Mutations in a nanobody designed against a bacterial SET domain methyltransferase

The target was a bacterial SET domain-containing protein-lysine N-methyltransferase.

Target sequence: MPKPKIFTESDFDVRPSTIKGAGQGLFAKTHIREEDTIGYYTGEVIDENAFHDPERPFSAYVLWVCRTHIIIGEGPKANYTRYINHSDEPNAFLVVSHRWKSARFEALCDIAPGEEIFFNYGEDYWE

Starting nanobody binder, numbered sequentially along the chain: EVQLLESGGGLVQPGGSLRLSCAASGRTSGILSMAWFRQAPGKERELVSEIYFDGSTEYADSVKGRFTISRDNSKNTLYLQMNSLKPEDTAVYYCNAIRGPFSYYGSYWGQGTLVTVSS

This is the structural model for those sequences.
Amino acid sequence: MPKPKIFTESDFDVRPSTIKGAGQGLFAKTHIREEDTIGYYTGEVIDENAFHDPERPFSAYVLWVCRTHIIIGEGPKANYTRYINHSDEPNAFLVVSHRWKSARFEALCDIAPGEEIFFNYGEDYWE
Amino acid sequence: EVQLLESGGGLVQPGGSLRLSCAASGRTSGILSMAWFRQAPGKERELVSEIYFDGSTEYADSVKGRFTISRDNSKNTLYLQMNSLKPEDTAVYYCNAIRGPFSYYGSYWGQGTLVTVSS
């Protein structure tokens, strides 16, 4: 069996999205195989009490894993996955695990070098 | 916007049973988990039980074996079956939903339903 591929920031380019008006997008620099883990969503981790603190500034990069694990995808702990944009024709999907306190993007299909990576954030995860 | 409406509270004798319901409406797509909280007079609000999108559940120690959380996805309705009720279970019960994963709103609350366990 081939070893699991571990990707890092150097495997990706951040540049203007192919979707007009979407700002920056994330592009593969190497071949990503179907079912590969593209990366984990990272950032500052807070709990629900801290999230509801009225002094806490707004963030557009909030990802809820569970009440005790909320990831703010900003600042030095954030990584390249924050640039993955939405598409109705995605080539990746988000996997959220409250047991493992993690959120990761996984490839839906092979992604060639130069392709932009997309997921569909509007889909329900429990239906 | 998610709207949550609880029902099923009431007066019951010790040892009795009640079933609470919480109907979810509005933007119900993207609900990551739903939960029941309760608040007794003079006490802080506490988590009673939670059900996640994958169907897994958690319970406060004080209710394990007596309460069962469940969800009917076809009706967007959360339930709490409460058996072997004790006076200590007297509280206002609140439904809560976390909408995510990418949502800055966080969670939504119902207005609550009163459960009184008394002789």

All structures and outcomes below were predicted computationally, and none was measured.

Mutant 1 combined Glu50Lys in CDR2 with Tyr104Asn in CDR3. Glu50 had formed a salt bridge with target Arg67, and Tyr104 had rested against target Phe58. The predicted outcome was a large decline in binding. No reliable pose emerged. Lysine would put a positive charge beside Arg67, a plausible cause, although the lost aromatic ring may also have mattered.

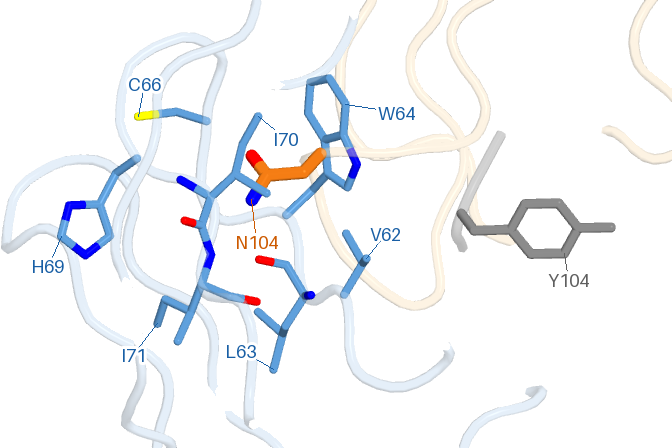
Tyr104Asn laid onto the earlier pose near target Val62, Leu63 and Trp64, with the old side chain gray, the new one orange and target residues blue. Each close-up shows one of several predicted models, with close polar atoms joined by dashes; the description keeps to bonds found in a majority of the models.

Mutant 2, again made from the starting design, carried Ser56Thr in CDR2 and Asn96Tyr in CDR3. The original residues had hydrogen-bonded to target His98 and Arg67, respectively. With these mutations introduced, predicted affinity fell. The binder could not be placed with confidence; tyrosine may have been too bulky for asparagine's place beside Arg67.

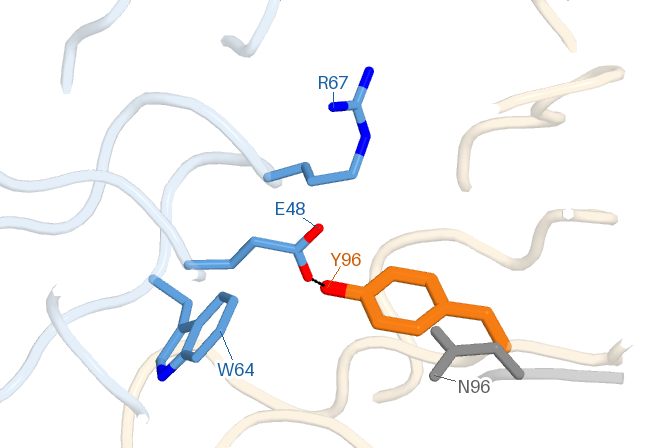
Asn96Tyr with target Glu48, Trp64 and Arg67.

Mutant 3 paired Ser56Leu with Pro101Ser. Besides Ser56, this affected a CDR3 proline that had contacted target Leu63, Leu94, Val96 and Tyr125 and formed a backbone hydrogen bond with target Trp64. The pair was predicted to be unfavorable for binding. The pose was uncertain. Leucine cannot supply the side-chain hydrogen bond to His98, and serine offers less nonpolar surface and rigidity than proline, so either could have been responsible.

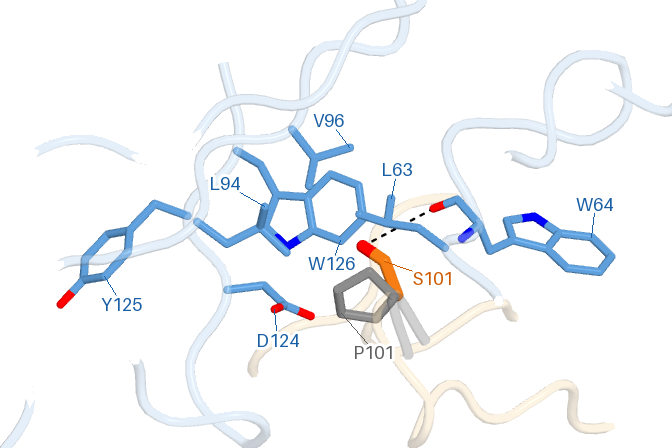
Pro101Ser with target Leu63, Trp64, Leu94 and Val96.

Mutant 4 contained Tyr52Thr in CDR2 and Ile98Met in CDR3. Tyr52 had lain against target His98, and Ile98 against target Trp64 and Arg67. The binder's modelled hold loosened greatly. No dependable pose was found, perhaps because a broad ring and a compact branched side chain were lost together.

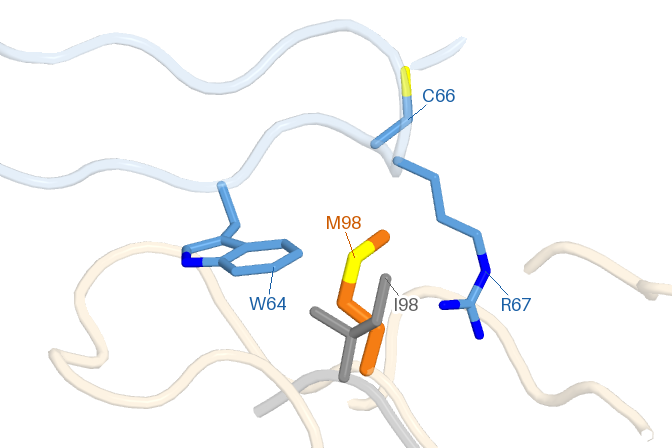
Ile98Met with target Trp64, Cys66 and Arg67.

Mutant 5 combined Ser29Phe and Ile31Ser in CDR1 with Ile98Leu. Ser29 and Ile31 had only grazed target Asp124 and Trp126, respectively, whereas Ile98 had sat against Trp64 and Arg67. The result was a steep decline in predicted binding, with no trustworthy pose. Position 98 may need isoleucine's particular shape, but the CDR1 mutations could also have disturbed their own loop.

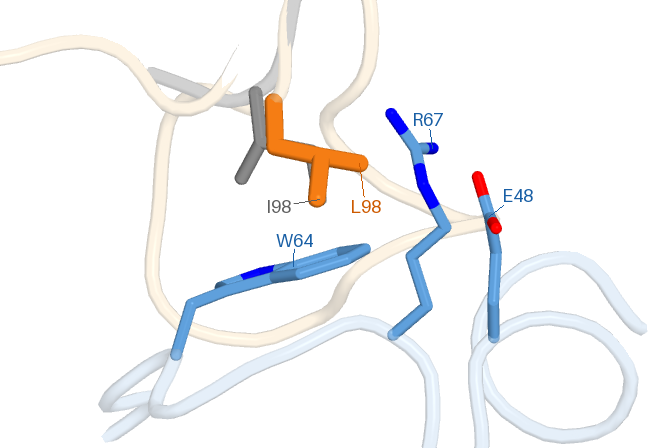
Ile98Leu laid onto the earlier pose, with target Glu48, Trp64 and Arg67.

Mutant 6 carried Gly30Asn in CDR1 and Ser103Pro in CDR3. The old residues had made backbone hydrogen bonds to target Asp124 and Trp64, respectively. Predicted affinity rose sharply, making this the best design so far. The pose shifted, with Pro103 meeting target Tyr121 and Asn30 only brushing target residues 121 to 123. Binder Tyr52, Phe102 and Tyr104 gained contacts with target Cys66, Tyr61 and Phe51, respectively. Binder Pro101 and Phe102 both left Leu94, and Pro101 also left Leu63. Proline may have stiffened CDR3 in a better-fitting shape, though its effect was not separated from that of Asn30.

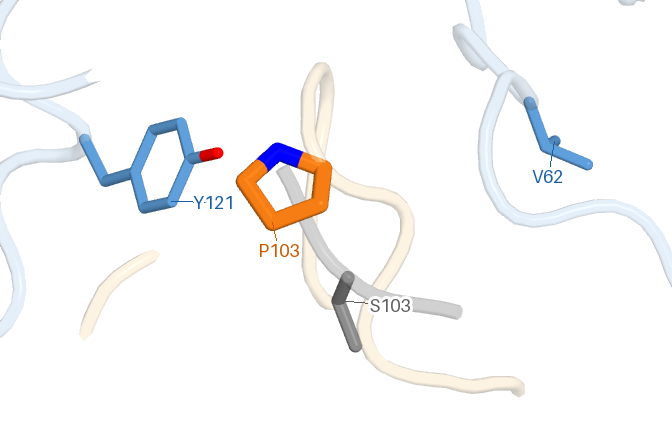
Ser103Pro with target Val62 and Tyr121, the old binder laid onto the new pose.

Mutant 7 added Leu32Val in CDR1 and Phe53Met in CDR2. In the shifted pose, Leu32 had touched target Trp64, and Phe53 had lacked a consistent partner. The pair was favorable for predicted binding and was carried forward. Both new side chains lay against target Trp126, suggesting that a smaller branched residue and a flexible one together accommodated its indole ring better.

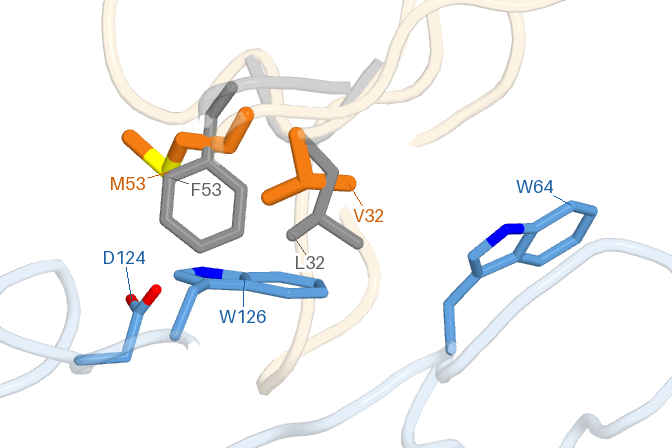
Leu32Val and Phe53Met with target Trp64, Asp124 and Trp126.

Mutant 8 added Ser33Ala in CDR1, Asp54Gly in CDR2 and Phe102Tyr in CDR3. Ser33 had skimmed target Arg67, and Asp54 target His98, Trp126 and Glu127. Phe102 had nestled among target Tyr41, Tyr61, Val62, Leu63, Phe105 and Phe119. The modelled hold tightened, and this became the best design so far. Tyr102 kept those contacts and added a hydrogen bond to Tyr41. Binder Ala33, Val32 and Tyr52 now reached target Trp64, and Tyr52 also met Trp126, which Gly54 touched only lightly. The new hydrogen bond and fuller coverage of the tryptophans may both have helped.

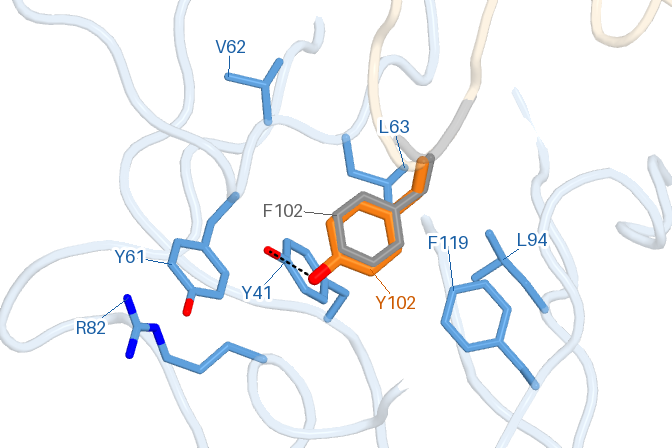
Phe102Tyr with target Tyr41, Tyr61, Val62, Leu63 and Phe119.

Mutant 9 combined Glu50Thr with Met53Phe. Glu50 had held the salt bridge to target Arg67, and Met53 had contacted target Trp126. The computed outcome was a large decline in binding. Phe53 still met Trp126, but Thr50 scarcely reached Arg67, which gained a contact with binder Leu47. The lost salt bridge was the likelier cause, consistent with mutant 1, although neither mutant changed Glu50 alone.

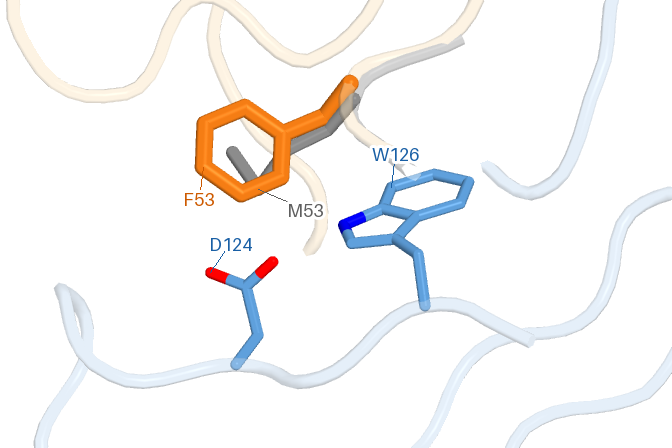
Met53Phe with target Asp124 and Trp126.

Mutant 10, also built on mutant 8, carried Tyr52Gly and Pro101Ala. Tyr52 had spanned target Trp64, Cys66, His98 and Trp126. Pro101 had touched target Val96, Asp124 and Trp126 while bonding to the Trp64 backbone. Predicted affinity fell steeply, and no pose was well supported. Both mutations removed packing surface and would probably have made their loops more flexible.

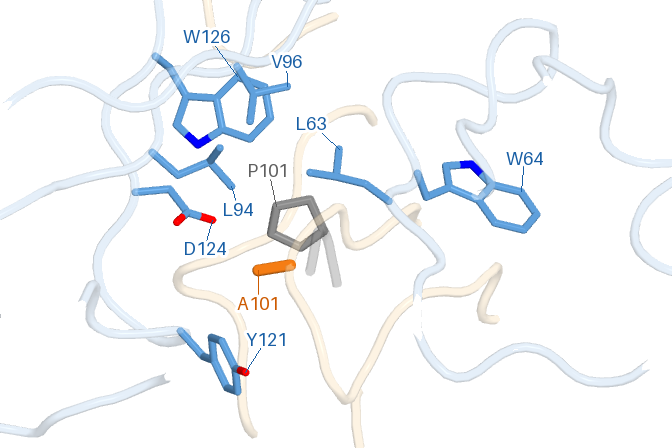
Pro101Ala with target Trp64, Val96, Asp124 and Trp126.

Mutant 11 paired Tyr102Phe with Pro103Thr. Tyr102 had hydrogen-bonded to target Tyr41 within its hydrophobic pocket, and Pro103 had rested on target Tyr121. The pair was strongly unfavorable for predicted binding. Phe102 stayed in the pocket without the hydrogen bond, and Thr103 made only glancing contacts. Binder Tyr104 lost target Val62 and Trp64, while binder Tyr105 moved against target Phe51 and Trp64. Because Phe102 had been tolerated in mutants 6 and 7, loss of the proline probably drove this rearrangement.

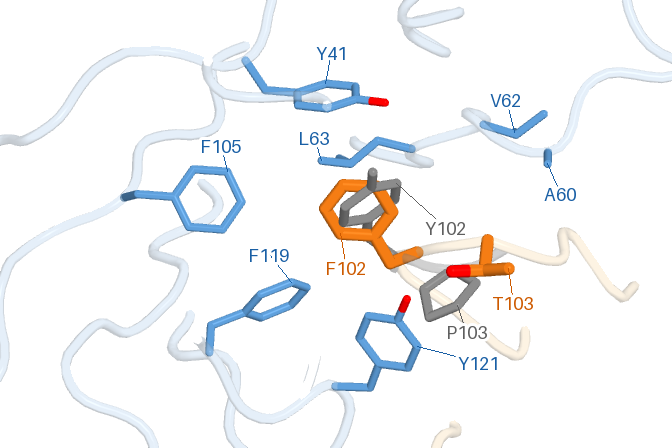
Tyr102Phe and Pro103Thr with target Tyr41, Val62, Phe119 and Tyr121.

Mutant 12 contained Tyr52Phe and Ile98Glu. Both original residues had contacted target Trp64, with Ile98 also touching Arg67 and Tyr52 also touching Cys66, His98 and Trp126. The modelled hold loosened markedly, and the pose was unresolved. Although glutamate might pair with Arg67, burying its charge against Trp64 was probably costly. The missing tyrosine hydroxyl could also have contributed.

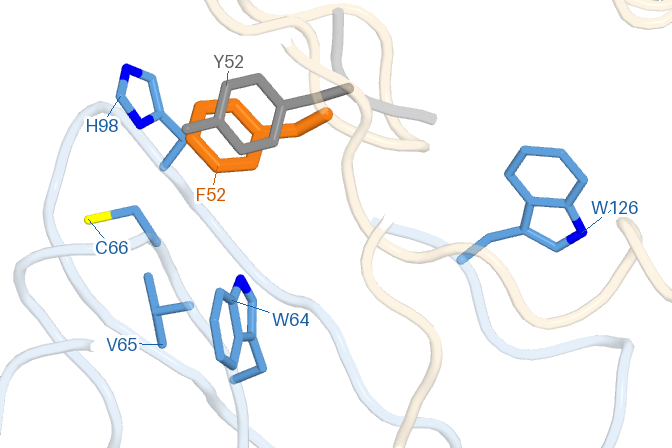
Tyr52Phe with target Trp64, Cys66, His98 and Trp126.

Mutant 13 altered CDR3 with Gly100Leu, Pro101Ile and Pro103Arg. Gly100 had grazed target Asp124, Pro101 had bonded to the target Trp64 backbone, and Pro103 had lain against target Tyr121. Predicted binding declined greatly. In a shifted pose, Leu100 met Trp64, Ile101 only brushed Tyr121, and Arg103 reached target Ala60. Binder Tyr102 traded target Tyr41, Tyr61 and Leu63 for His86 and Tyr121. Replacing a glycine and both prolines probably undid the loop shape that had seated this tyrosine.

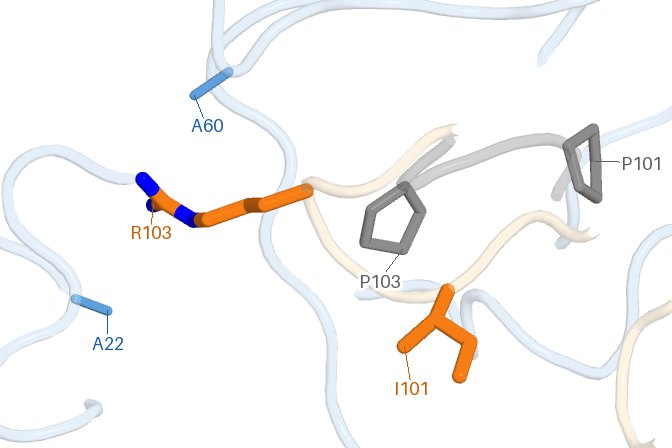
Pro101Ile and Pro103Arg with target Ala22 and Ala60, the old binder laid onto the new pose.

Mutant 14 combined Val32Leu, Tyr102Phe and Pro103Ala. Val32 had touched target Trp64 and Trp126, Tyr102 had filled the pocket at target Tyr41, and Pro103 had met target Tyr121. Computed affinity dropped sharply, with no credible pose. Leu32 and Phe102 had both been present in mutant 6, which again pointed toward the proline, although the two reversions may have added to the loss.

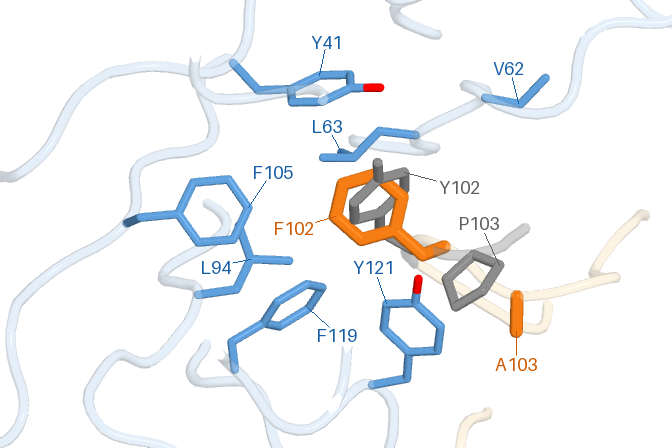
Tyr102Phe and Pro103Ala with target Tyr41, Leu63, Phe119 and Tyr121.

Mutant 15 carried Val32Thr and Tyr104His. Val32 had contacted the two target tryptophans, while Tyr104 had lain against target Phe51, Val62 and Trp64 and formed a backbone hydrogen bond with Val62. The combination was predicted to be highly unfavorable for binding. The binder's placement was uncertain. Both replacements were more polar, which probably suited these hydrophobic surfaces poorly.

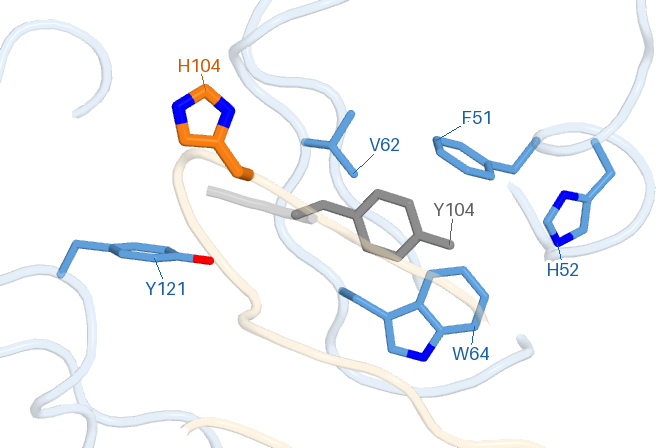
Tyr104His with target Phe51, His52, Val62 and Trp64.

Mutant 16 combined Ser56Ala, Gly100Ser and Tyr104Arg. Ser56 had hydrogen-bonded to target His98, Gly100 had skimmed target Asp124, and Tyr104 had covered target Phe51, Val62 and Trp64. The modelled hold loosened greatly. The pose shifted, leaving Ala56 in faint contact with His98 and Arg104 with target Phe58. Ser100 bonded to the Trp64 backbone, but binder Pro101 lost its bond there, and binder Glu58 lost its bond to His98. Binder Tyr105 moved onto Phe51 and Val62, apparently an inadequate substitute for Tyr104.

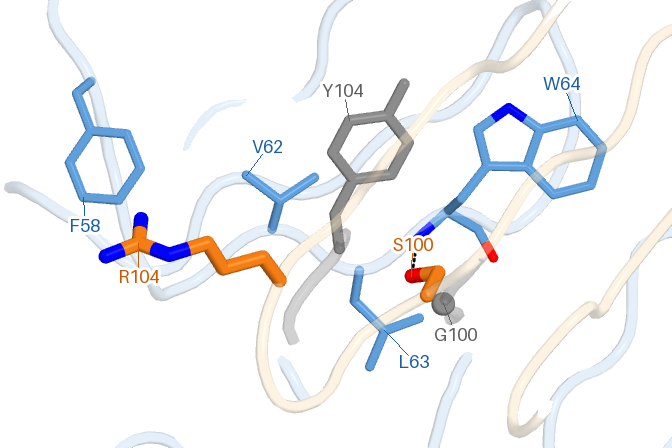
Tyr104Arg and Gly100Ser with target Phe58, Val62, Leu63 and Trp64, the old binder laid onto the new pose.

The best design overall was mutant 8, which carried Gly30Asn, Leu32Val, Ser33Ala, Phe53Met, Asp54Gly, Phe102Tyr and Ser103Pro. It was predicted to bind far better than the starting design, through a confidently modelled interface.

Final binder sequence: EVQLLESGGGLVQPGGSLRLSCAASGRTSNIVAMAWFRQAPGKERELVSEIYMGGSTEYADSVKGRFTISRDNSKNTLYLQMNSLKPEDTAVYYCNAIRGPYPYYGSYWGQGTLVTVSS

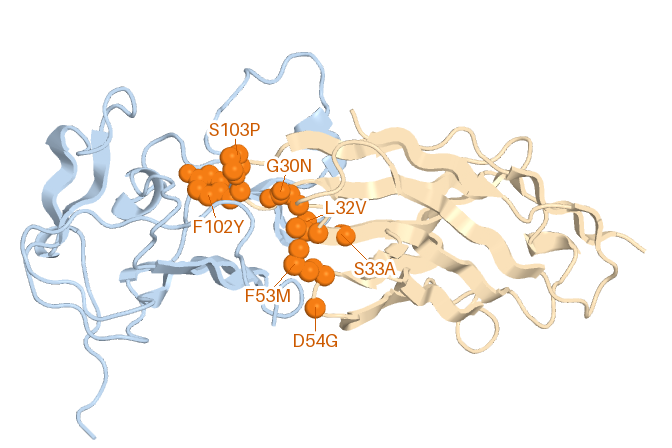
The whole final complex, with the target pale blue, the binder pale orange and side chains that differ from the start shown as orange spheres.

Because mutations were always made in groups, preferences at single positions remained inferences. Above all, the predictions favored a CDR3 with Pro101, Tyr102, Pro103 and Tyr104. The prolines appeared to set the loop's shape, Tyr102 filled the pocket at target Tyr41, and Tyr104 covered target Phe51, Val62 and Trp64. Backbone hydrogen bonds tied this segment to the target strand at Val62 and Trp64.

Around target Trp64 and Trp126, the predictions favored nonpolar binder residues (Val32, Ala33, Met53 and Ile98) together with the broad ring of Tyr52. Target Arg67 was best served by acidic Glu50, a hydrogen bond from Asn96 and packing from framework Phe37, and target His98 by hydrogen bonds from Ser56 and Glu58. The predictions argued against removing the charge at binder position 50, replacing either CDR3 proline, shrinking Tyr52, or placing more polar or charged side chains at positions 32, 98 and 104.